# Swapping antibody residues against a histidine kinase

The target is a histidine kinase from Gammaproteobacteria, possibly just one domain of it. The antibody Fv binds, as modelled, to a mostly helical site that mixes hydrophobic and polar side chains, many of them acidic.

Target: MSEHQHIDHDALAELRDVMEDEFVILVNTFLQDADDRLEQLRAGAASEDAEEVRKMAHSFKGSCINIGAPELAERCRTAEQRGRYGDLSDIHDCISAIEAELGAVRQELAHFRDG

Starting design: VH: DVQLQESGPSLVKPSQTLSLTCSVTGDSITGRAWSWIRKFPGNRLEYMGYVLRRGRTNYNPSLKSRISITRDTSKNQYYLDLNSVTTEDTATYYCANILHDYWGQGTLVTVSA VL: DIVLTQSPATLSVTPGNSVSLSCRASQSYTALYHWYQQKSHESPRLLIKYIKYSLSGIPSRFSGSGSGTDFTLSINSVETEDFGMYFCQQTVGFLPTFGGGTKLEIK

Co-folded model of the target and the binder:
């Protein structure tokens, strides 16, 4: 119930129409990129590299907007802000929130890709 | 095999509307999404916009107040209208499907007084 | 705004030599990247889809690579018919964006 809007169905339907047969490739590319970016966020946090956190979160946010995942994008924006201001004190909480929402987004994208 | 052909005037006066037609053969216009792209004299390409299978359009924000892309499914054609043109709209105009594996040959439109 | 920056703007090469053309995106979004060739008086021709996948009929001397914001088109042993313009394209936010192009010309 409370997790209904992990993906923007109208945006995904438009993207599917634009991409035609290639929509599956875009979804798979997003999911692979998301895993890589999540890992790089963790590495940046572990090394206390605020600029790396900012850069990875910024790019991840952009990808989430593009694929139609607004809550995931908002969680990426929060991590980006921490990197921008150089305050990583709660960054592992931010990353955990991103990971959780990515899990929900992955399930909904898989259904939309396969359906 | 899918073929696209642009047609329309080669010369348009400033402040007028530039109107072009893309005629599609070898496929139904309602089966794909279709786009307009232009190439300026300096070789810069600009994506102008597209029309989807259901008729929804999306336009380059830089053109949003001036551009309209429409279709006539009975003629298997789609159209570009660009209002209030200036000399900066002088370009070669291409129609293409949205995946860009089918292109028209392009038509040069000059905007001059 | 998505900006694709292609470099160099002009690349002069002797036939038989190899070259690399760069495309850099201003933002690293999930996107599909494609490469086009346009010879004088011709329409653009799609060469490479999805960073590295050549279309049928494209000579094997063309290859693509890259990740993140940096993408490369490589031409091994340039032939005289390869001279012309090369464009990268990114599809982001449902509206494709082209790079400014690289002119490949004979040295």
């Amino acid at each position: 119930m409370s997790e209904h809007q992990h993906i923007d169905h109208d945006a995904l339907a438009e993207l599917r129409d634009v991409m035609e047969d290639e929509f599956v490739i875009l979804v798979n590319t997003f999911l692979q990129d998301a895993d890589d970016r999540l890992e790089q966020l963790r590495a940046g946090a572990a090394s206390e590299d605020a600029e790396e956190v900012r850069k990875m979160a910024h790019s991840f946010k952009g990808s989430c907007i593009n694929i139609g995942a607004p809550e995931l994008a908002e969680r990426c924006r929060t991590a980006e802000q921490r990197g921008r201001y150089g305050d990583l004190s709660d960054i592992h909480d931010c990353i955990s929130a991103i990971e959780a929402e990515l899990g929900a987004v992955r399930q909904e994208l898989a259904h939309f890709r396969d359906g | 095999d899918v073929q696209l052909q642009e047609s329309g005037p080669s010369l348009v006066k400033p402040s007028q509307t530039l109107s072009l037609t893309c005629s599609v053969t070898g496929d139904s216009i309602t089966g794909r999404a279709w786009s307009w792209i232009r190439k300026f004299p300096g070789n810069r390409l600009e994506y102008m916009g597209y029309v989807l299978r259901r008729g929804r359009t999306n336009y380059n924000p830089s053109l949003k107040s001036r551009i309209s892309i429409t279709r006539d499914t009975s003629k298997n054609q789609y159209y570009l209208d660009l209002n209030s043109v200036t000399t900066e709209d002088t370009a070669t105009y291409y129609c293409a499907n949205i995946l860009h594996d089918y292109w028209g040959q392009g038509t040069l439109v000059t905007v001059s007084a | 705004d998505i900006v694709l920056t292609q470099s160099p703007a002009t690349l002069s090469v002797t036939p038989g030599n190899s070259v690399s053309l760069s495309c850099r995106a201003s933002q690293s979004y999930t996107a599909l990247y494609h490469w086009y060739q346009q010879k004088s008086h011709e329409s653009p021709r799609l060469l490479i889809k999805y960073i590295k996948y050549s279309l049928s009929g494209i000579p094997s001397r063309f290859s693509g690579s890259g990740s993140g914001t940096d993408f490369t088109l490589s031409i091994n042993s340039v032939e005289t018919e390869d001279f012309g313009m090369y464009f990268c394209q990114q599809t982001v936010g449902f509206l494709p964006t082209f790079g400014g192009g690289t002119k490949l010309e004979i040295k």

Every structure and binding outcome here is a computational estimate, and none has been measured. H: and L: mark the antibody's heavy and light chains, each numbered sequentially, and unprefixed residues belong to the target. Each mutant is built from, and compared with, the working design, the best so far.

## 1. What does H:R53→H + L:L32→M do?

H:R53 forms a salt bridge with D17, and L:L32 rests against L26. The mutant underperforms in silico and is dropped. It has no reliable pose, so reasons are tentative: histidine is shorter than arginine and mostly uncharged, while methionine is more flexible than leucine.

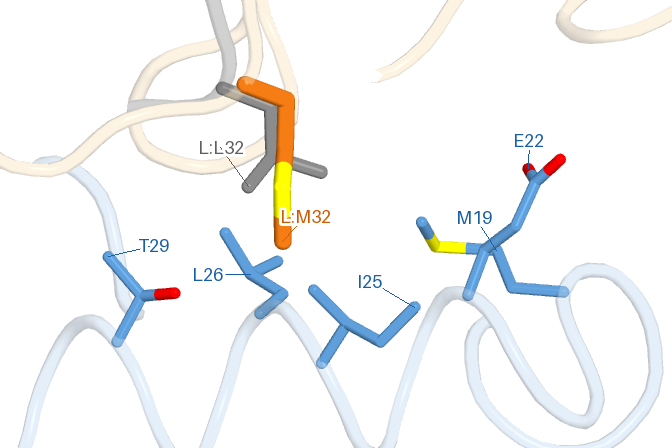
L:L32→M near M19, E22, I25, L26 and T29, with the old side chain gray, the new one orange and the target's residues blue. Here and below, any dashes link polar atoms that lie close in one sampled model; the text counts only contacts that most of the models share.

## 2. How does L:L32→E + L:Y50→E fare?

L:L32 touches L26, while L:Y50 hydrogen-bonds to E22 and lies against it and I25. Predicted affinity is lower, and the starting design stays. The binding geometry is uncertain, but both swaps plausibly put negative charge near E22 and its hydrophobic neighbors.

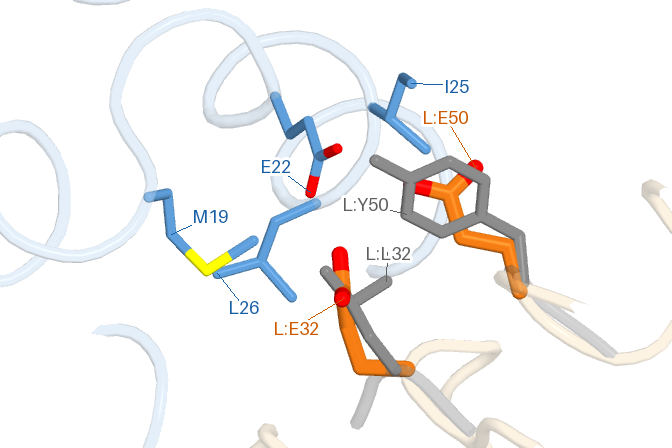
L:Y50→E + L:L32→E overlaid on the earlier pose, with M19, E22, I25 and L26.

## 3. What comes of L:L32→E + L:F94→Y?

These residues make hydrophobic contacts, L:L32 with L26 and L:F94 with L15. The pair is expected to hurt and is set aside. No dependable pose emerges. Each swap adds polarity, though burying a carboxylate would usually cost more than burying a hydroxyl.

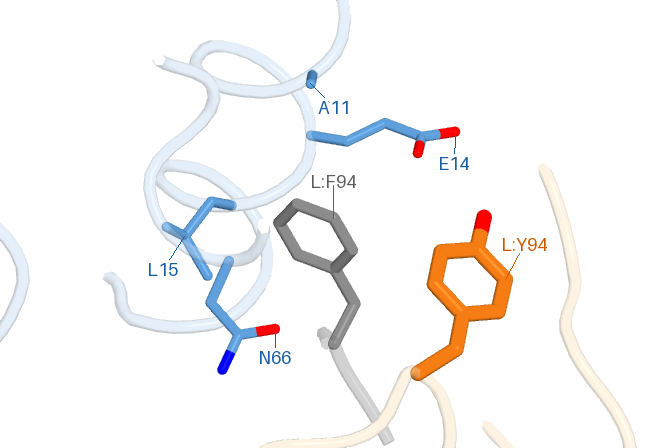
L:F94→Y with A11, E14, L15 and N66.

## 4. What happens with H:R56→K + L:K49→R?

H:R56 only grazes E14, and the framework residue L:K49 pairs with E22. The mutant ranks about level and is not adopted.

The pose shifts: H:K56 reaches D8 and A11, L:R49 keeps the E22 salt bridge, and H:R54 forms one with E14. However, L:T30 loses its F30 contact and its side-chain hydrogen bond to S63, so gains and losses may cancel.

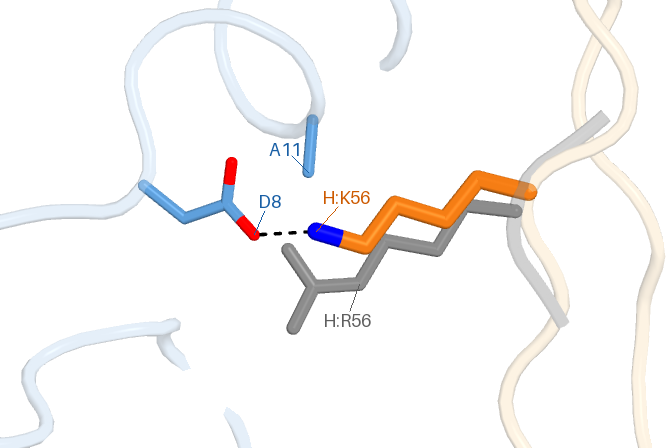
H:R56→K with D8 and A11, the old binder overlaid on the new pose.

## 5. Where does L:T30→S + L:V92→T lead?

L:T30 nestles against T29 and F30 and hydrogen-bonds to S63 and N66, while L:V92 brushes N66. The result is a predicted loss, so neither swap is kept. The complex cannot be modelled with confidence. Serine lacks threonine's methyl group, which may matter beside F30, but the swaps are not separated here.

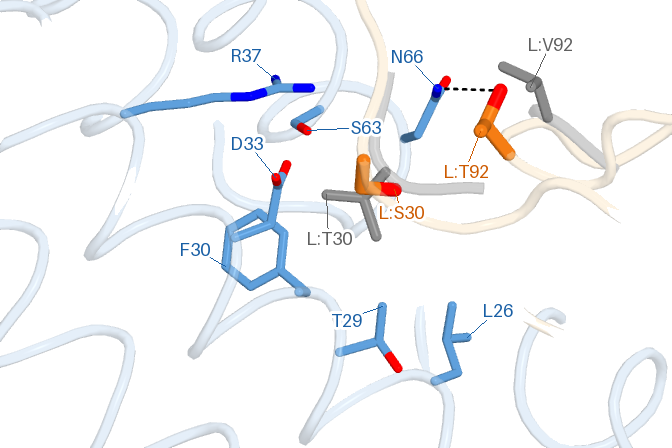
L:T30→S + L:V92→T with L26, T29, F30, D33, R37, S63 and N66.

## 6. What does L:F94→Y do alone?

The phenylalanine, in CDR-L3, lies against L15. This mutant outperforms the start in silico and becomes the working design.

The tyrosine settles against N66, and CDR-L1 picks up S59 through L:S28 and L:Y29. A hydroxyl-bearing ring probably suits this border between hydrophobic and polar surface. The result also points to L:L32→E as the cause of mutant 3's loss.

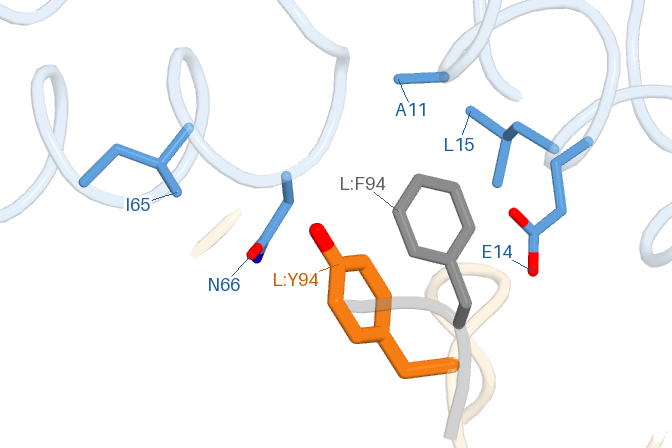
L:F94→Y with A11, E14, L15, I65 and N66.

## 7. How does L:T30→H + L:K49→N compare?

L:T30 now hydrogen-bonds to D33 and S63 while touching T29 and F30, and L:K49 bridges to E22. Predicted affinity is far lower, and the mutant is discarded. No trustworthy pose is found. Histidine may be too bulky for threonine's niche, and asparagine cannot supply lysine's charge.

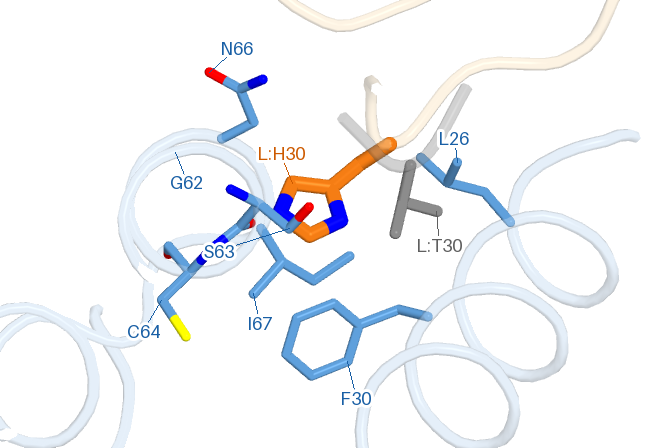
L:T30→H overlaid on the earlier pose, with L26, F30, G62, S63, C64, N66 and I67.

## 8. What follows from H:I98→F + L:V92→T?

H:I98, in CDR-H3, contacts V18 and E20, and L:V92 leans on N66. The pair brings a predicted gain, and both swaps are carried forward.

H:F98 stays on V18 and L:T92 on N66. Elsewhere, H:R32 gains a salt bridge with E20 and H:R53 a hydrogen bond to D17's backbone, while L:L32 loses touch with E22. The ring may cover V18 better, and threonine may suit a polar neighbor, but neither can be credited alone.

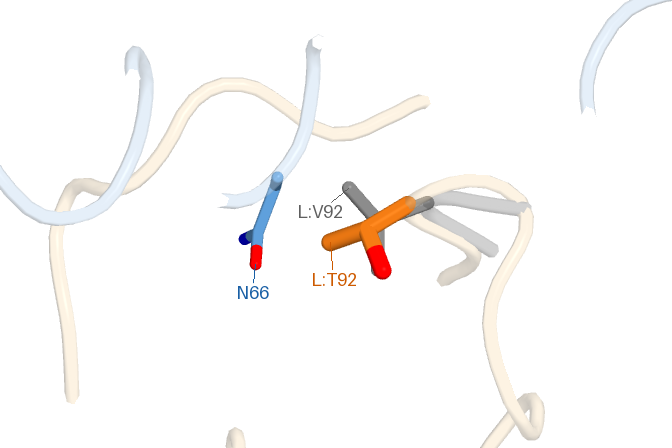
L:V92→T beside N66.

## 9. What is the effect of L:S28→E + L:T92→I?

L:S28 hydrogen-bonds to R37 and S59, and L:T92 sits against N66. The mutant ranks far lower and goes no further.

In the shifted pose, L:E28 finds no lasting partner and L:I92 only skims L15. L:Y29 leaves S59, and L:T30 leaves T29 and F30. Either larger side chain may have unseated CDR-L1.

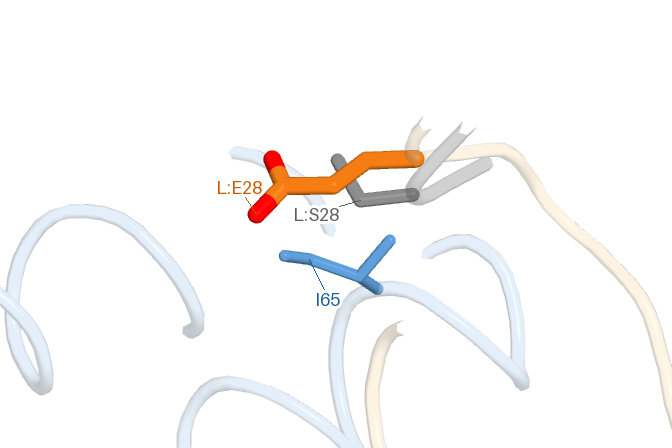
L:S28→E with I65, the old binder overlaid on the new pose.

## 10. How does L:Y29→V + L:T30→S turn out?

L:Y29 lies across S59 and G62, next to L:T30 and its contacts with T29, F30, D33 and S63. A large predicted loss leaves the working design unchanged. The pose is unresolved, but both swaps shrink side chains, which could leave CDR-L1 fitting loosely.

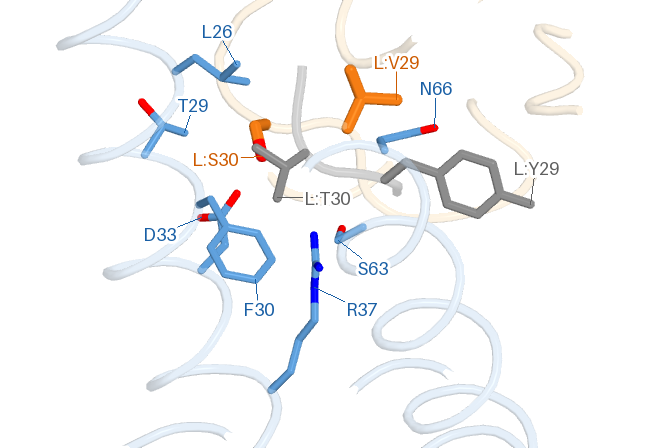
L:T30→S + L:Y29→V with L26, T29, F30, D33, R37, S63 and N66.

## 11. What does L:A31→S change?

This alanine has only glancing contact with T29. The swap is expected to hurt badly and is rejected. No convincing pose results, and so slight a contact does not explain the loss. The added hydroxyl might disturb the loop between L:T30 and L:L32.

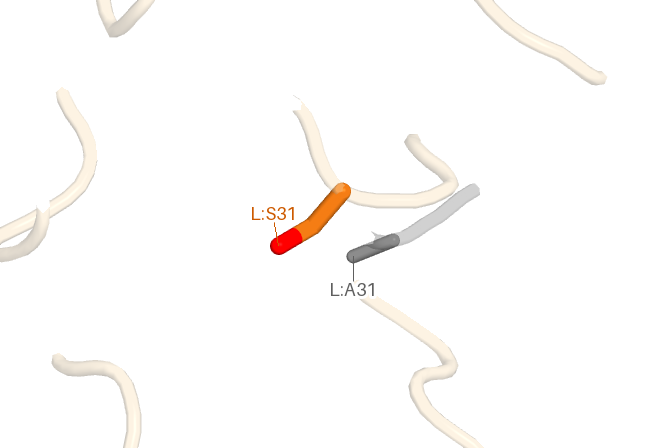
L:A31→S overlaid on the earlier pose, with no target residue close enough to draw.

## 12. How does H:L52→Q + H:L99→F rank?

H:L52 touches E14 and V18, and H:L99 touches M19 and E22. Predicted affinity is essentially unchanged, so the working design stands.

H:Q52 keeps V18 but loses E14, H:F99 adds E20, and H:R53 and H:R54 gain backbone hydrogen bonds to D17. Either both positions are tolerant or the effects offset each other.

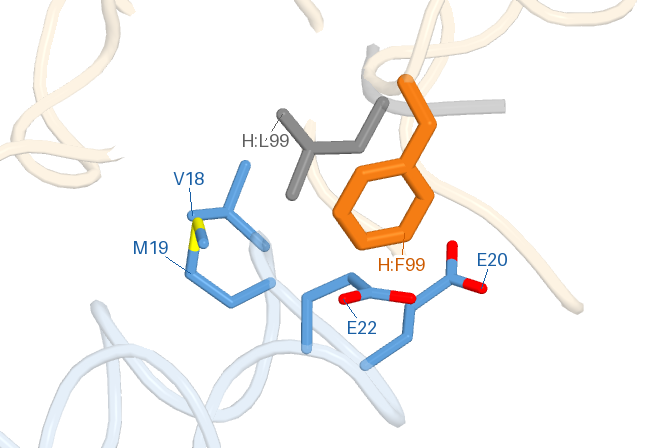
H:L99→F with V18, M19, E20 and E22.

## 13. What about L:T92→K?

The threonine rests against N66. With lysine there, the mutant underperforms severely in silico and is dropped. Its placement on the target is uncertain. Since valine and threonine both fit here, a long, charged side chain probably exceeds the space or lacks a partner.

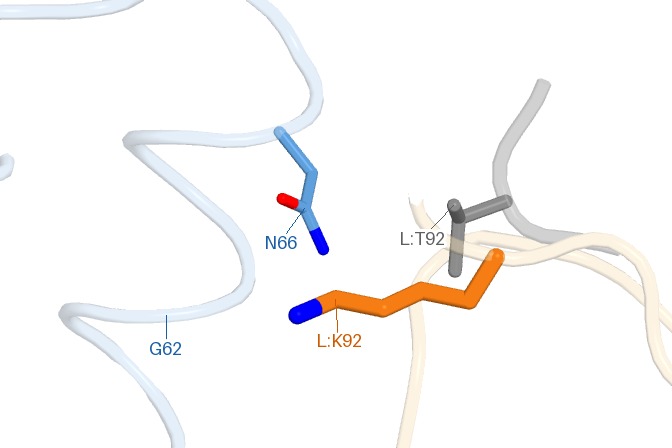
L:T92→K overlaid on the earlier pose, with G62 and N66.

## 14. What results from H:R54→D + L:Y50→N?

H:R54 makes a salt bridge with D17, while L:Y50 hydrogen-bonds to E22 and covers it and I25. The mutant ranks higher and becomes the working design.

The immediate contacts do not explain this: H:D54 puts like charge near D17, and L:N50 hardly reaches I25. However, H:N58 gains a hydrogen bond to E14, and L:L32 gains M19 and E22. Removing the tyrosine may let the leucine settle closer, though neither swap is tested alone.

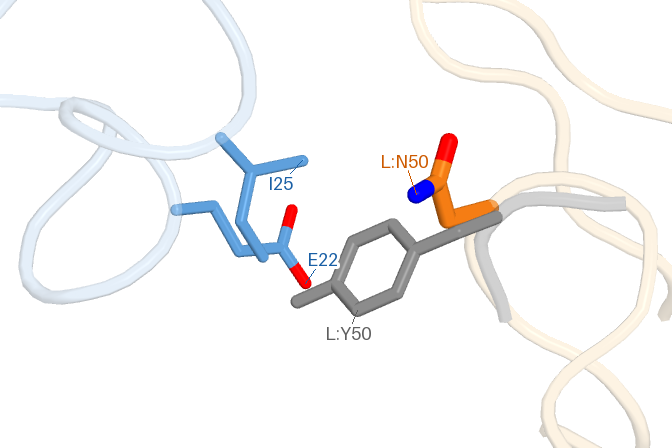
L:Y50→N with E22 and I25.

## 15. How does H:F98→L + L:L32→D perform?

H:F98 covers V18, and L:L32 now sits among M19, E22, I25 and L26. Predicted affinity falls sharply, and neither swap is retained. There is no reliable pose to inspect. Aspartate would bring charge into a largely hydrophobic patch beside E22, and losing the ring may add to the cost.

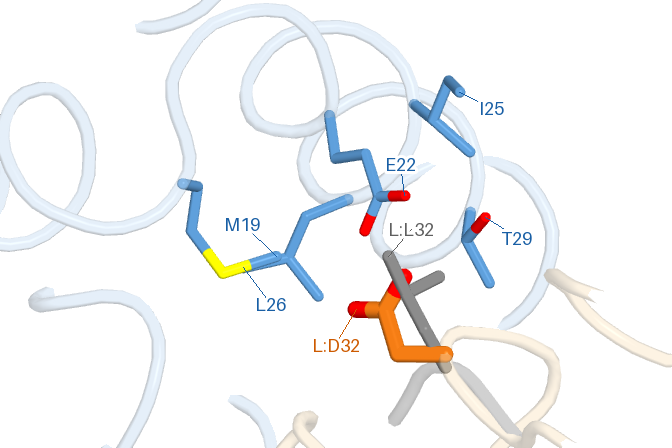
L:L32→D overlaid on the earlier pose, with M19, E22, I25, L26 and T29.

## 16. What does H:F98→L + L:G93→M bring?

H:F98 contacts V18, while L:G93 lies just within reach of L15, V18 and M19. The outcome is a large predicted loss, so the working design stays.

H:L98 still meets V18, and L:M93 reaches A11, L15, N66 and I67. Yet H:A33 and H:L52 lose V18, and H:R53 loses its bond to D17's backbone. Methionine may wedge the heavy chain away, although the leucine could share the blame.

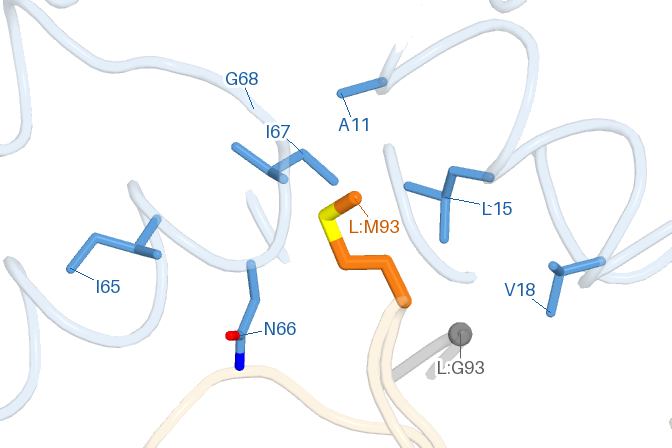
L:G93→M with A11, L15, V18, I65, N66, I67 and G68.

## 17. Where does L:L32→R + L:N50→S land?

L:L32 is surrounded by M19, E22, I25 and L26, and L:N50 is at the fringe of I25. The mutant ranks far lower and is not kept. Its pose is doubtful. Arginine could in principle pair with E22, but it probably fits the hydrophobic neighbors poorly; serine's share is unknown.

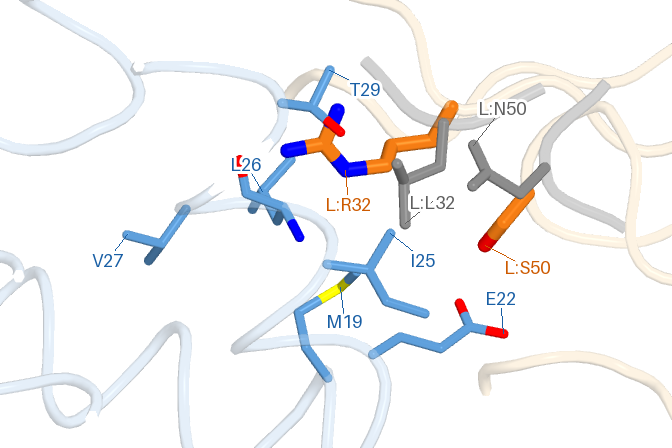
L:L32→R + L:N50→S overlaid on the earlier pose, with M19, E22, I25, L26, V27 and T29.

## Which design comes out best?

Mutant 14 does, carrying H:R54→D + H:I98→F + L:Y50→N + L:V92→T + L:F94→Y. It far outperforms the start in silico, with a confidently predicted interface.

Final design: VH: DVQLQESGPSLVKPSQTLSLTCSVTGDSITGRAWSWIRKFPGNRLEYMGYVLRDGRTNYNPSLKSRISITRDTSKNQYYLDLNSVTTEDTATYYCANFLHDYWGQGTLVTVSA VL: DIVLTQSPATLSVTPGNSVSLSCRASQSYTALYHWYQQKSHESPRLLIKNIKYSLSGIPSRFSGSGSGTDFTLSINSVETEDFGMYFCQQTTGYLPTFGGGTKLEIK

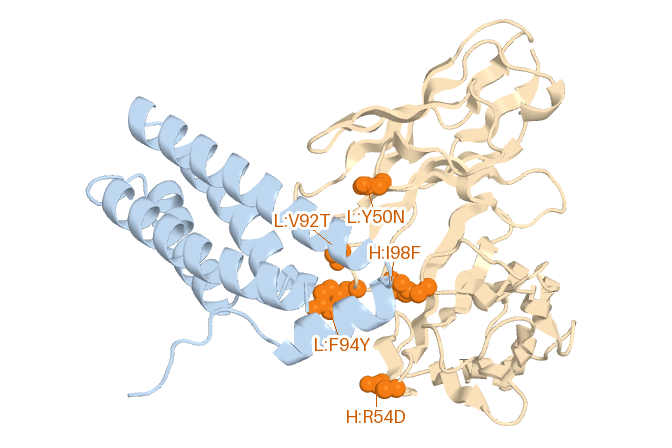
The whole final complex, with the target pale blue, the binder pale orange and side chains that differ from the start as orange spheres.

## What does this target want from a binder?

The predictions favor hydrophobic cover in the middle of the site: H:A33, H:Y50, H:L52 and H:F98 around V18, H:L99 on M19, and L:L32 against M19, I25 and L26. Every mutant replacing L:L32 ranks lower, always alongside another swap, and charge there looks especially unsuitable.

They also favor a closely fitted CDR-L1, with L:S28 bonding to R37 and S59, the L:Y29 ring over G62, L:T30 between F30, D33 and S63, and alanine at L:31. In CDR-L3, they favor a compact residue at L:92, probably glycine at L:93, and tyrosine at L:94, which in the final model touches L15 and bonds to N66's backbone.

The acidic rim is met by H:R56 at E14, H:R53 at D17, H:R32 at E20 and L:K49 at E22. Not every salt bridge is needed, as the best design gives up that of H:R54. The predictions argue against trimming L:Y29 and L:T30, adding a hydroxyl at L:31, or putting long side chains at L:92 and L:93, even when these make new contacts.